# Substitutions in a minibinder against an Algoriphagus SET domain-containing protein

The target was a SET domain-containing protein from Algoriphagus.

Target sequence: MNTSSSNPIYPSLTGHSDLYIAPAGEKGRGVFAARNFRKGELIERCCIIEFDQKDHYRYAGNILEHYVFLWDKRKKSLALALGFGSLYNHSSEPNCSYSREINRKTLLFRARQDIFPNQEITIHYGPAGESFNPKT

Starting binder sequence: SPKKTAKKAADVIAKEMGLSEKQRKKIEKILLKALENMEESFAVDVAREIAKIIGKAPNDKLAKALVKEMKGNDDILWLLLPLFKKSN

Modelled complex:
Amino acid sequence: MNTSSSNPIYPSLTGHSDLYIAPAGEKGRGVFAARNFRKGELIERCCIIEFDQKDHYRYAGNILEHYVFLWDKRKKSLALALGFGSLYNHSSEPNCSYSREINRKTLLFRARQDIFPNQEITIHYGPAGESFNPKT
Amino acid sequence: SPKKTAKKAADVIAKEMGLSEKQRKKIEKILLKALENMEESFAVDVAREIAKIIGKAPNDKLAKALVKEMKGNDDILWLLLPLFKKSN
């Protein structure tokens, strides 16, 4: 499969895809724009699978550790996002933000700035994604 | 107790990340304050302060040690999760 900027990887069932997955260098794979997104535009609304942090402990060390979000503070729950929601990579200068709709169990991903075709769409992971200031 | 929990968590973090006693004590104080004020504490802010003291990226070895040593303590694990999981 060719992952060039003009080749969508996961076309939608309606014949169009706004997003595609492609290599992102050392980050592995990333989510990329297949069209323009304007600042403030909704990029993706993702359903989530919600689970208790206690259940997460039973499976510590599995691959899902790196894909989940903190979800509901009241329940101390975590979320795995469907669609491309758990696949967006981290950037210290992200072009995408996300927000939680707790009652609907969805994550909303919105452009923080204009995003052009074939640009990687990135979010900020919080402390888990922050670079430390190395001291030698 | 919050004192024992904060000390134990700080000990684990300092051991796994190779921190000084001064750094360990700073982390212990931050965790104790957060545990005593859980309803007013934002785990993201607590974790960010701890990450600054650690000064390097937390790793899977630390995550496994915290889960193992702090099993059953939902408050301390919730406070530390933003070091490892996506958060606002």

All structures and binding effects described here were predicted by computation, not measured.

## Round 1: L83I/N88V

Binder Leu83 grazed target Ala128, and the binder's terminal Asn88 hydrogen-bonded to target Arg100. With L83I/N88V, predicted binding was reduced, leaving the starting design as the current lead. Ile83 met target Phe132 and Val88 met target Tyr98, but these nonpolar contacts may not have repaid the lost hydrogen bond.

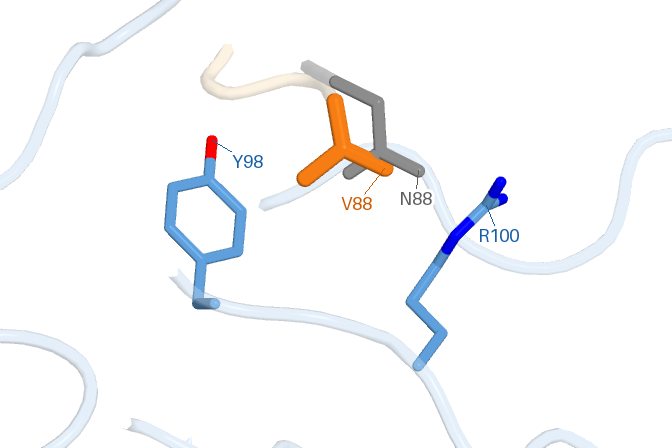
N88V beside target Tyr98 and Arg100, with the old side chain gray, the new one orange and target residues blue. In every panel, a dashed line is a polar contact in that particular model; some don't hold up in repeat predictions, and the text doesn't count them.

## Round 2: P82Y

In binder helix 5, Pro82 rested against target Leu70 and Pro127 and shared a backbone hydrogen bond with Ala128. P82Y ranked far lower than the current lead. The variant could not be placed reliably, suggesting that tyrosine was too bulky here.

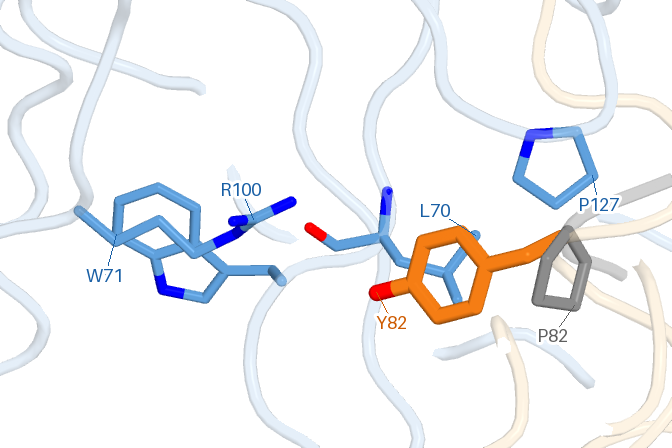
P82Y overlaid on the earlier pose, near target Leu70, Trp71 and Pro127.

## Round 3: K56E/W78L

Binder loop residue Lys56 brushed target Phe132, while Trp78 in helix 5 spanned target Gln53, Leu70, Asp72, Lys73, Lys76 and Ser77. K56E/W78L was predicted to diminish binding sharply. No dependable pose emerged. Losing the broad indole ring was a plausible cause, although neither substitution was tested alone.

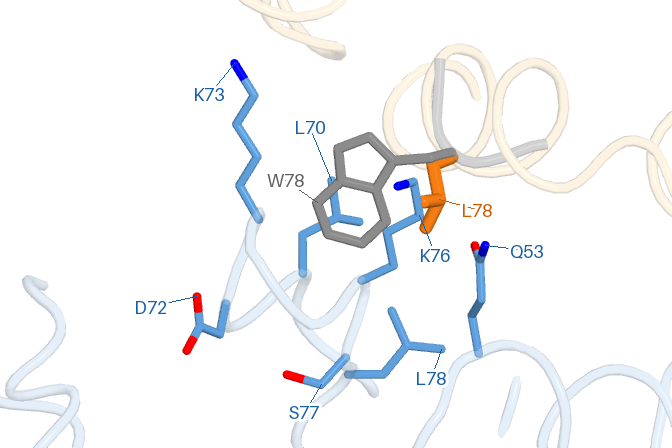
W78L overlaid on the earlier pose, near target Gln53, Leu70 and Lys76.

## Round 4: L81R

L81R replaced a leucine in binder helix 5 that contacted target Gln53. Predicted binding was greatly reduced, and the modelled complex was uncertain. A long, charged side chain was probably hard to accommodate within the interface.

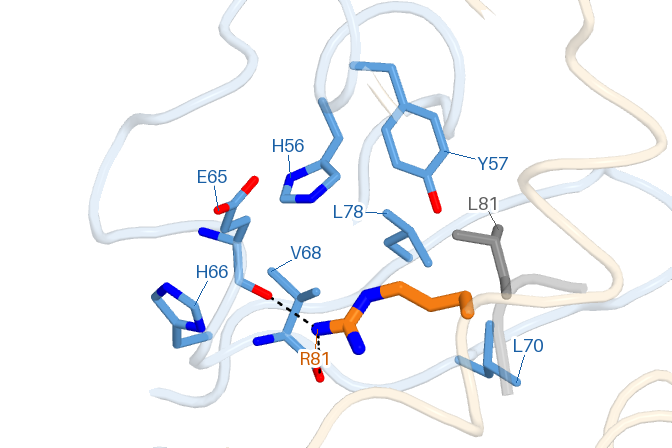
L81R among target His56, Tyr57, Val68 and Leu70.

## Round 5: D75T/L81F

In binder helix 5, Asp75 formed a salt bridge with target Lys76, and Leu81 lay against target Gln53. D75T/L81F ranked lower. Its contacts could not be assigned with confidence, but either the missing charge or the larger ring could have contributed.

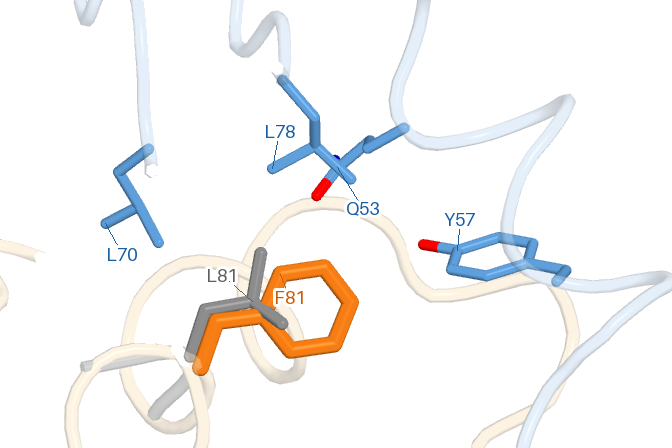
L81F near target Gln53, Tyr57, Leu70 and Leu78.

## Round 6: K56R

K56R preserved the charge of binder Lys56, which only skimmed target Phe132. Predicted binding was essentially unchanged, and the substitution was not kept. Arg56 found no persistent partner, consistent with a peripheral position.

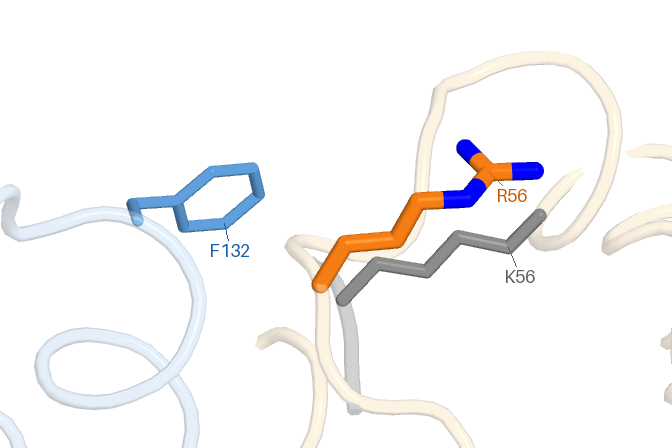
K56R beside target Phe132.

## Round 7: G55I

Binder Gly55 lay in a loop, without lasting target contact. G55I ranked far lower and gave no trustworthy pose. Contacts did not explain this, but the loop may need a backbone conformation that glycine adopts most easily.

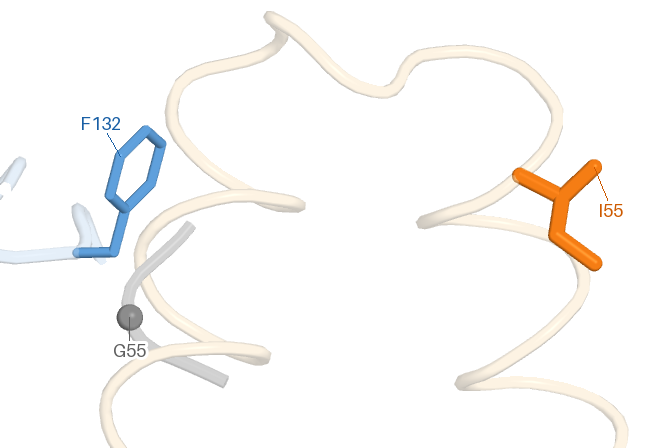
G55I overlaid on the earlier pose, with target Phe132.

## Round 8: D60S/L81V

Asp60 in binder helix 4 sat near the similarly charged target Glu65, while binder Leu81 touched target Gln53. D60S/L81V was predicted to diminish binding. Ser60 lightly touched target Ala60 and Gly61, and Val81 met target His56, Tyr57 and Leu78. The binder shifted and its Arg48 lost a salt bridge to target Glu130, perhaps outweighing any relief of charge repulsion.

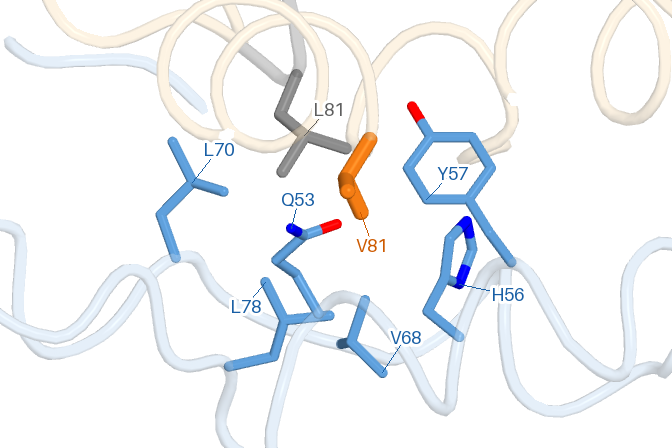
L81V among target Gln53, His56, Tyr57 and Leu78.

## Round 9: M38Q/A47F

Binder loop residue Met38 grazed target Lys73, and Ala47 in helix 3 sat against target Pro127. With M38Q/A47F, predicted binding was strongly reduced and the pose became unreliable. Phenylalanine may have crowded the target proline, though its effect was not isolated.

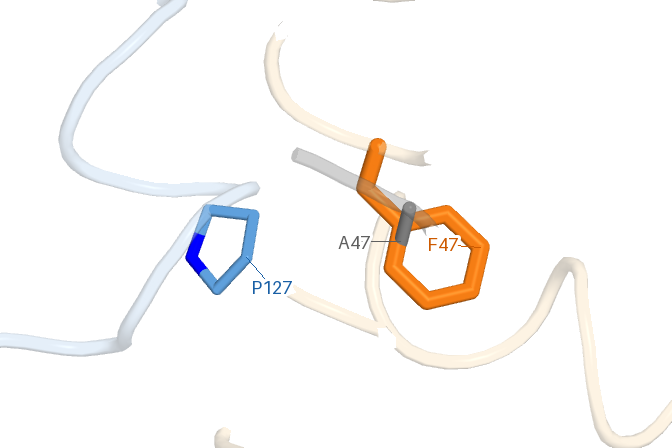
A47F beside target Pro127.

## Round 10: F84L/K86G

Binder Phe84 made marginal contact with target Glu65 and Ala128. Lys86, in the binder's tail, lay along target Tyr67, Val68, Phe69 and Tyr125 and hydrogen-bonded to the backbones of Val68, Leu70 and Ser86. F84L/K86G ranked far lower, with no well-defined complex. Glycine probably removed an anchor and loosened the tail, although F84L may have contributed.

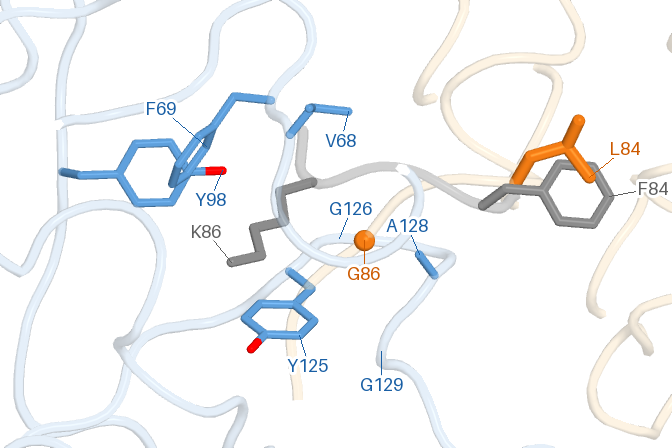
F84L/K86G overlaid on the earlier pose, near target Val68, Phe69, Tyr125 and Ala128.

## Round 11: W78E/N88Q

Binder Trp78 covered the target patch around Leu70 and Lys76, and binder Asn88 bonded to target Arg100. W78E/N88Q left predicted binding about unchanged and was not carried forward. Glu78 formed a salt bridge with target Lys76 and a backbone hydrogen bond to Tyr57, while Gln88 bonded to the backbone of target Tyr98. These gains may have offset losing the indole and the salt bridge from binder Asp75.

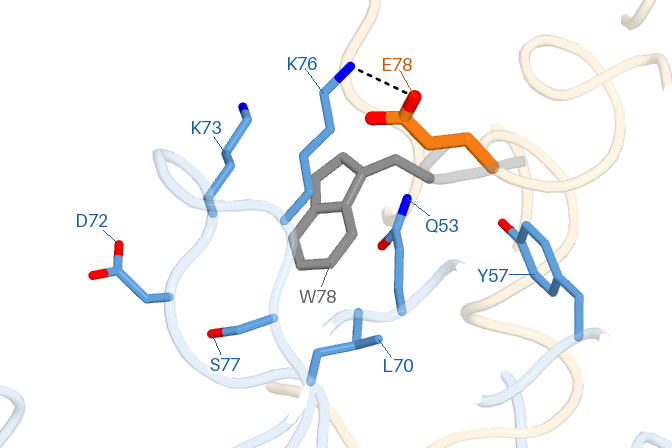
W78E near target Tyr57, Leu70 and Lys76.

## Round 12: E39Q

E39Q neutralized a binder loop glutamate at the fringe of target Lys73. The variant ranked about level with the current lead and was set aside. Gln39 made the same faint contact, suggesting that the charge mattered little.

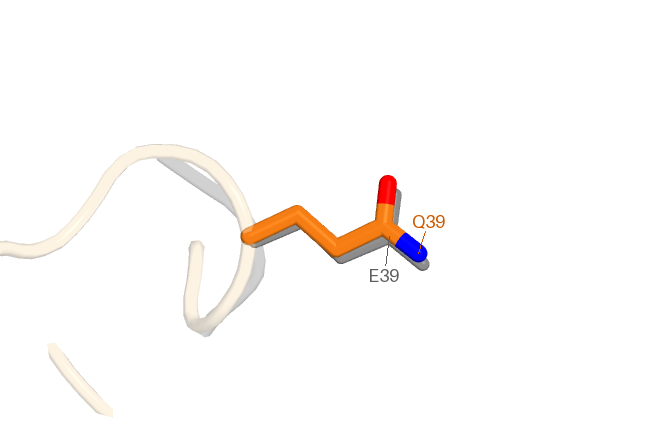
E39Q, with no target residue close enough to draw.

## Round 13: K86I

K86I replaced the binder lysine that ran alongside target Tyr67, Phe69 and Tyr125. Predicted binding was reduced, and the new contacts were uncertain. Shorter, branched isoleucine presumably could not reproduce lysine's reach or its hydrogen bond to the backbone of target Ser86.

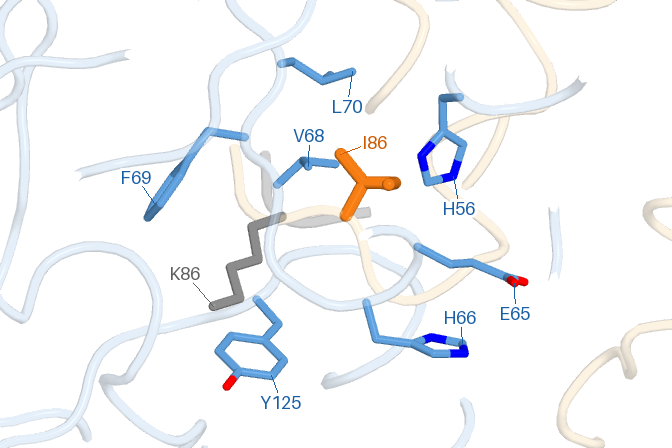
K86I near target Val68, Phe69, Leu70 and Tyr125.

## Round 14: G55K/K64Q

Binder Gly55 had no regular target partner, and Lys64 in helix 4 just reached target Gly61. G55K/K64Q was predicted to diminish binding severely, leaving the pose unresolved. Together with G55I, this suggested that the loop needed glycine, although K64Q could not be excluded as a cause.

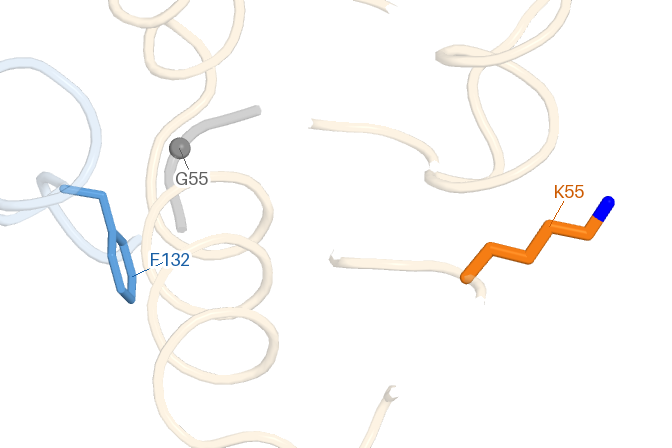
G55K overlaid on the earlier pose, with target Phe132.

## Round 15: K56E/P58K

In the same binder loop, Lys56 brushed target Phe132 and Pro58 made no sustained contact. K56E/P58K greatly improved predicted binding, and the variant became the current lead. Glu56 remained peripheral, Lys58 reached target Ala128, and binder Arg48, Ala51 and Lys52 all settled against target Phe132. Removing proline or rearranging the charges may have reshaped the loop and let helix 3 sit closer, but neither substitution could be credited alone.

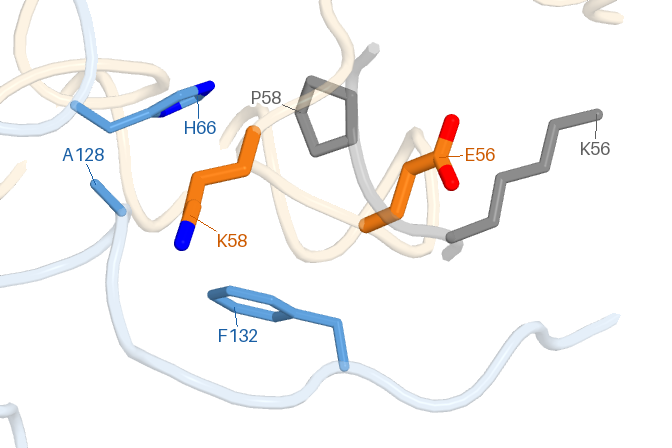
K56E/P58K near target His66, Ala128 and Phe132, with the old binder overlaid on the new pose.

## Round 16: K85V

In the current lead's tail, Lys85 lay against target Val68, Leu70 and Leu78. K85V was predicted to boost binding and was carried forward. Val85 kept the contacts with target Val68 and Leu70, and binder Trp78 gained contacts with target Gln53 and Ser77. A compact nonpolar side chain probably suited this hydrophobic patch better than a flexible, charged one.

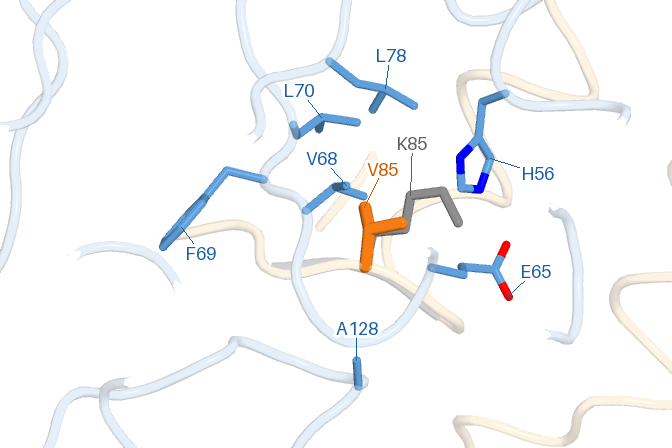
K85V beside target Val68, Leu70 and Leu78.

## Round 17: D74P

Asp74 in binder helix 5 formed a salt bridge with target Lys54, touched Lys76, and hydrogen-bonded to Tyr57 and, through its own backbone, Gln53. D74P ranked far lower than the current lead. The binder adopted a different pose in which Pro74 held no stable target contact. Proline has neither a carboxylate nor a backbone amide hydrogen, which likely dismantled this polar network.

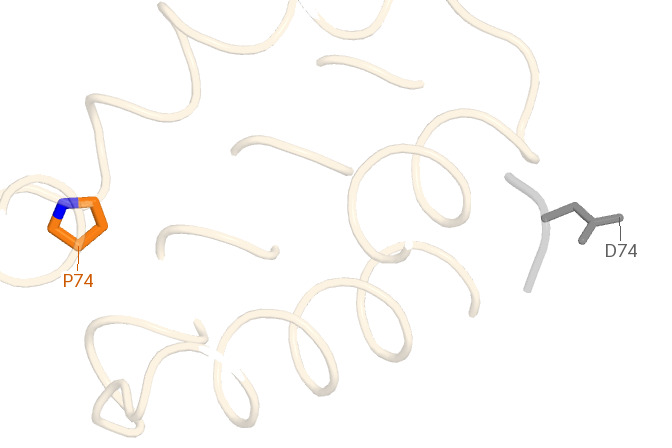
D74P with the old binder overlaid on the new pose and no target residue close enough to draw.

## Round 18: W78E

W78E, now made alone, replaced the binder tryptophan lying across target Gln53, Leu70, Asp72, Lys73, Lys76 and Ser77. Predicted binding was reduced, so Trp78 stayed. Glu78 again paired with target Lys76, but binder Met38 and Ser41 lost backbone hydrogen bonds to target Lys73. The salt bridge apparently fell short of replacing the indole here. The neutral result in round 11 may have depended on N88Q or on the earlier background.

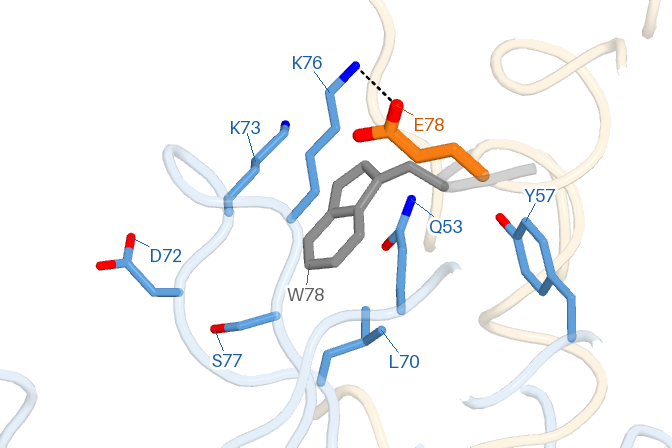
W78E near target Tyr57, Lys73 and Lys76.

## The final design: K56E/P58K/K85V

The best design carried K56E/P58K/K85V and ranked far higher than the start, with a confidently predicted interface.

Final binder sequence: SPKKTAKKAADVIAKEMGLSEKQRKKIEKILLKALENMEESFAVDVAREIAKIIGEAKNDKLAKALVKEMKGNDDILWLLLPLFVKSN

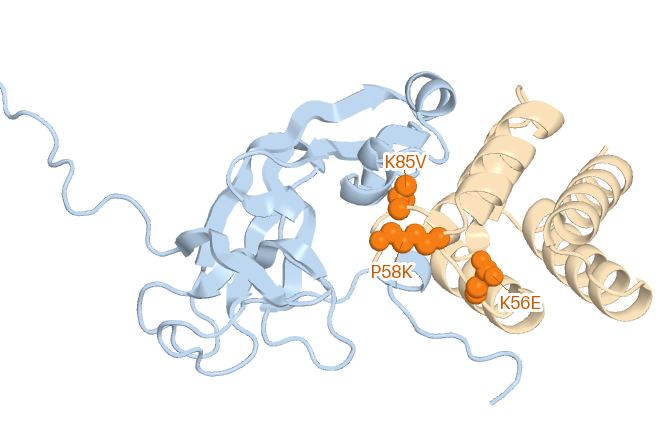
The final complex, with the target pale blue, the binder pale orange and the K56E/P58K/K85V side chains as orange spheres.

## What the predictions favored

The predictions favored an interface built on binder helix 5 and the tail. Acidic Asp74 and Asp75 faced target Lys54 and Lys76, while the binder's aromatic Trp78 and aliphatic Leu81 and Val85 gathered around target Leu70. Compact Pro82 fitted against target Pro127, and the long Lys86 reached along target aromatic rings while hydrogen-bonding to the target backbone.

Binder helix 3 added a second surface against target Pro127 and Phe132, with Arg48 pairing with target Glu130. The adjoining binder loop did best with Gly55 retained and Glu56 combined with Lys58, which touched target His66 in the final model.

The predictions argued against bulk at binder position 82 and possibly 47, proline at 74, charge at 81 or 85, and replacement of Gly55 or Lys86. No variant that altered Trp78 or Leu81 ranked higher, so a broad aromatic ring and a medium-sized hydrophobic side chain remained the preferred choices there.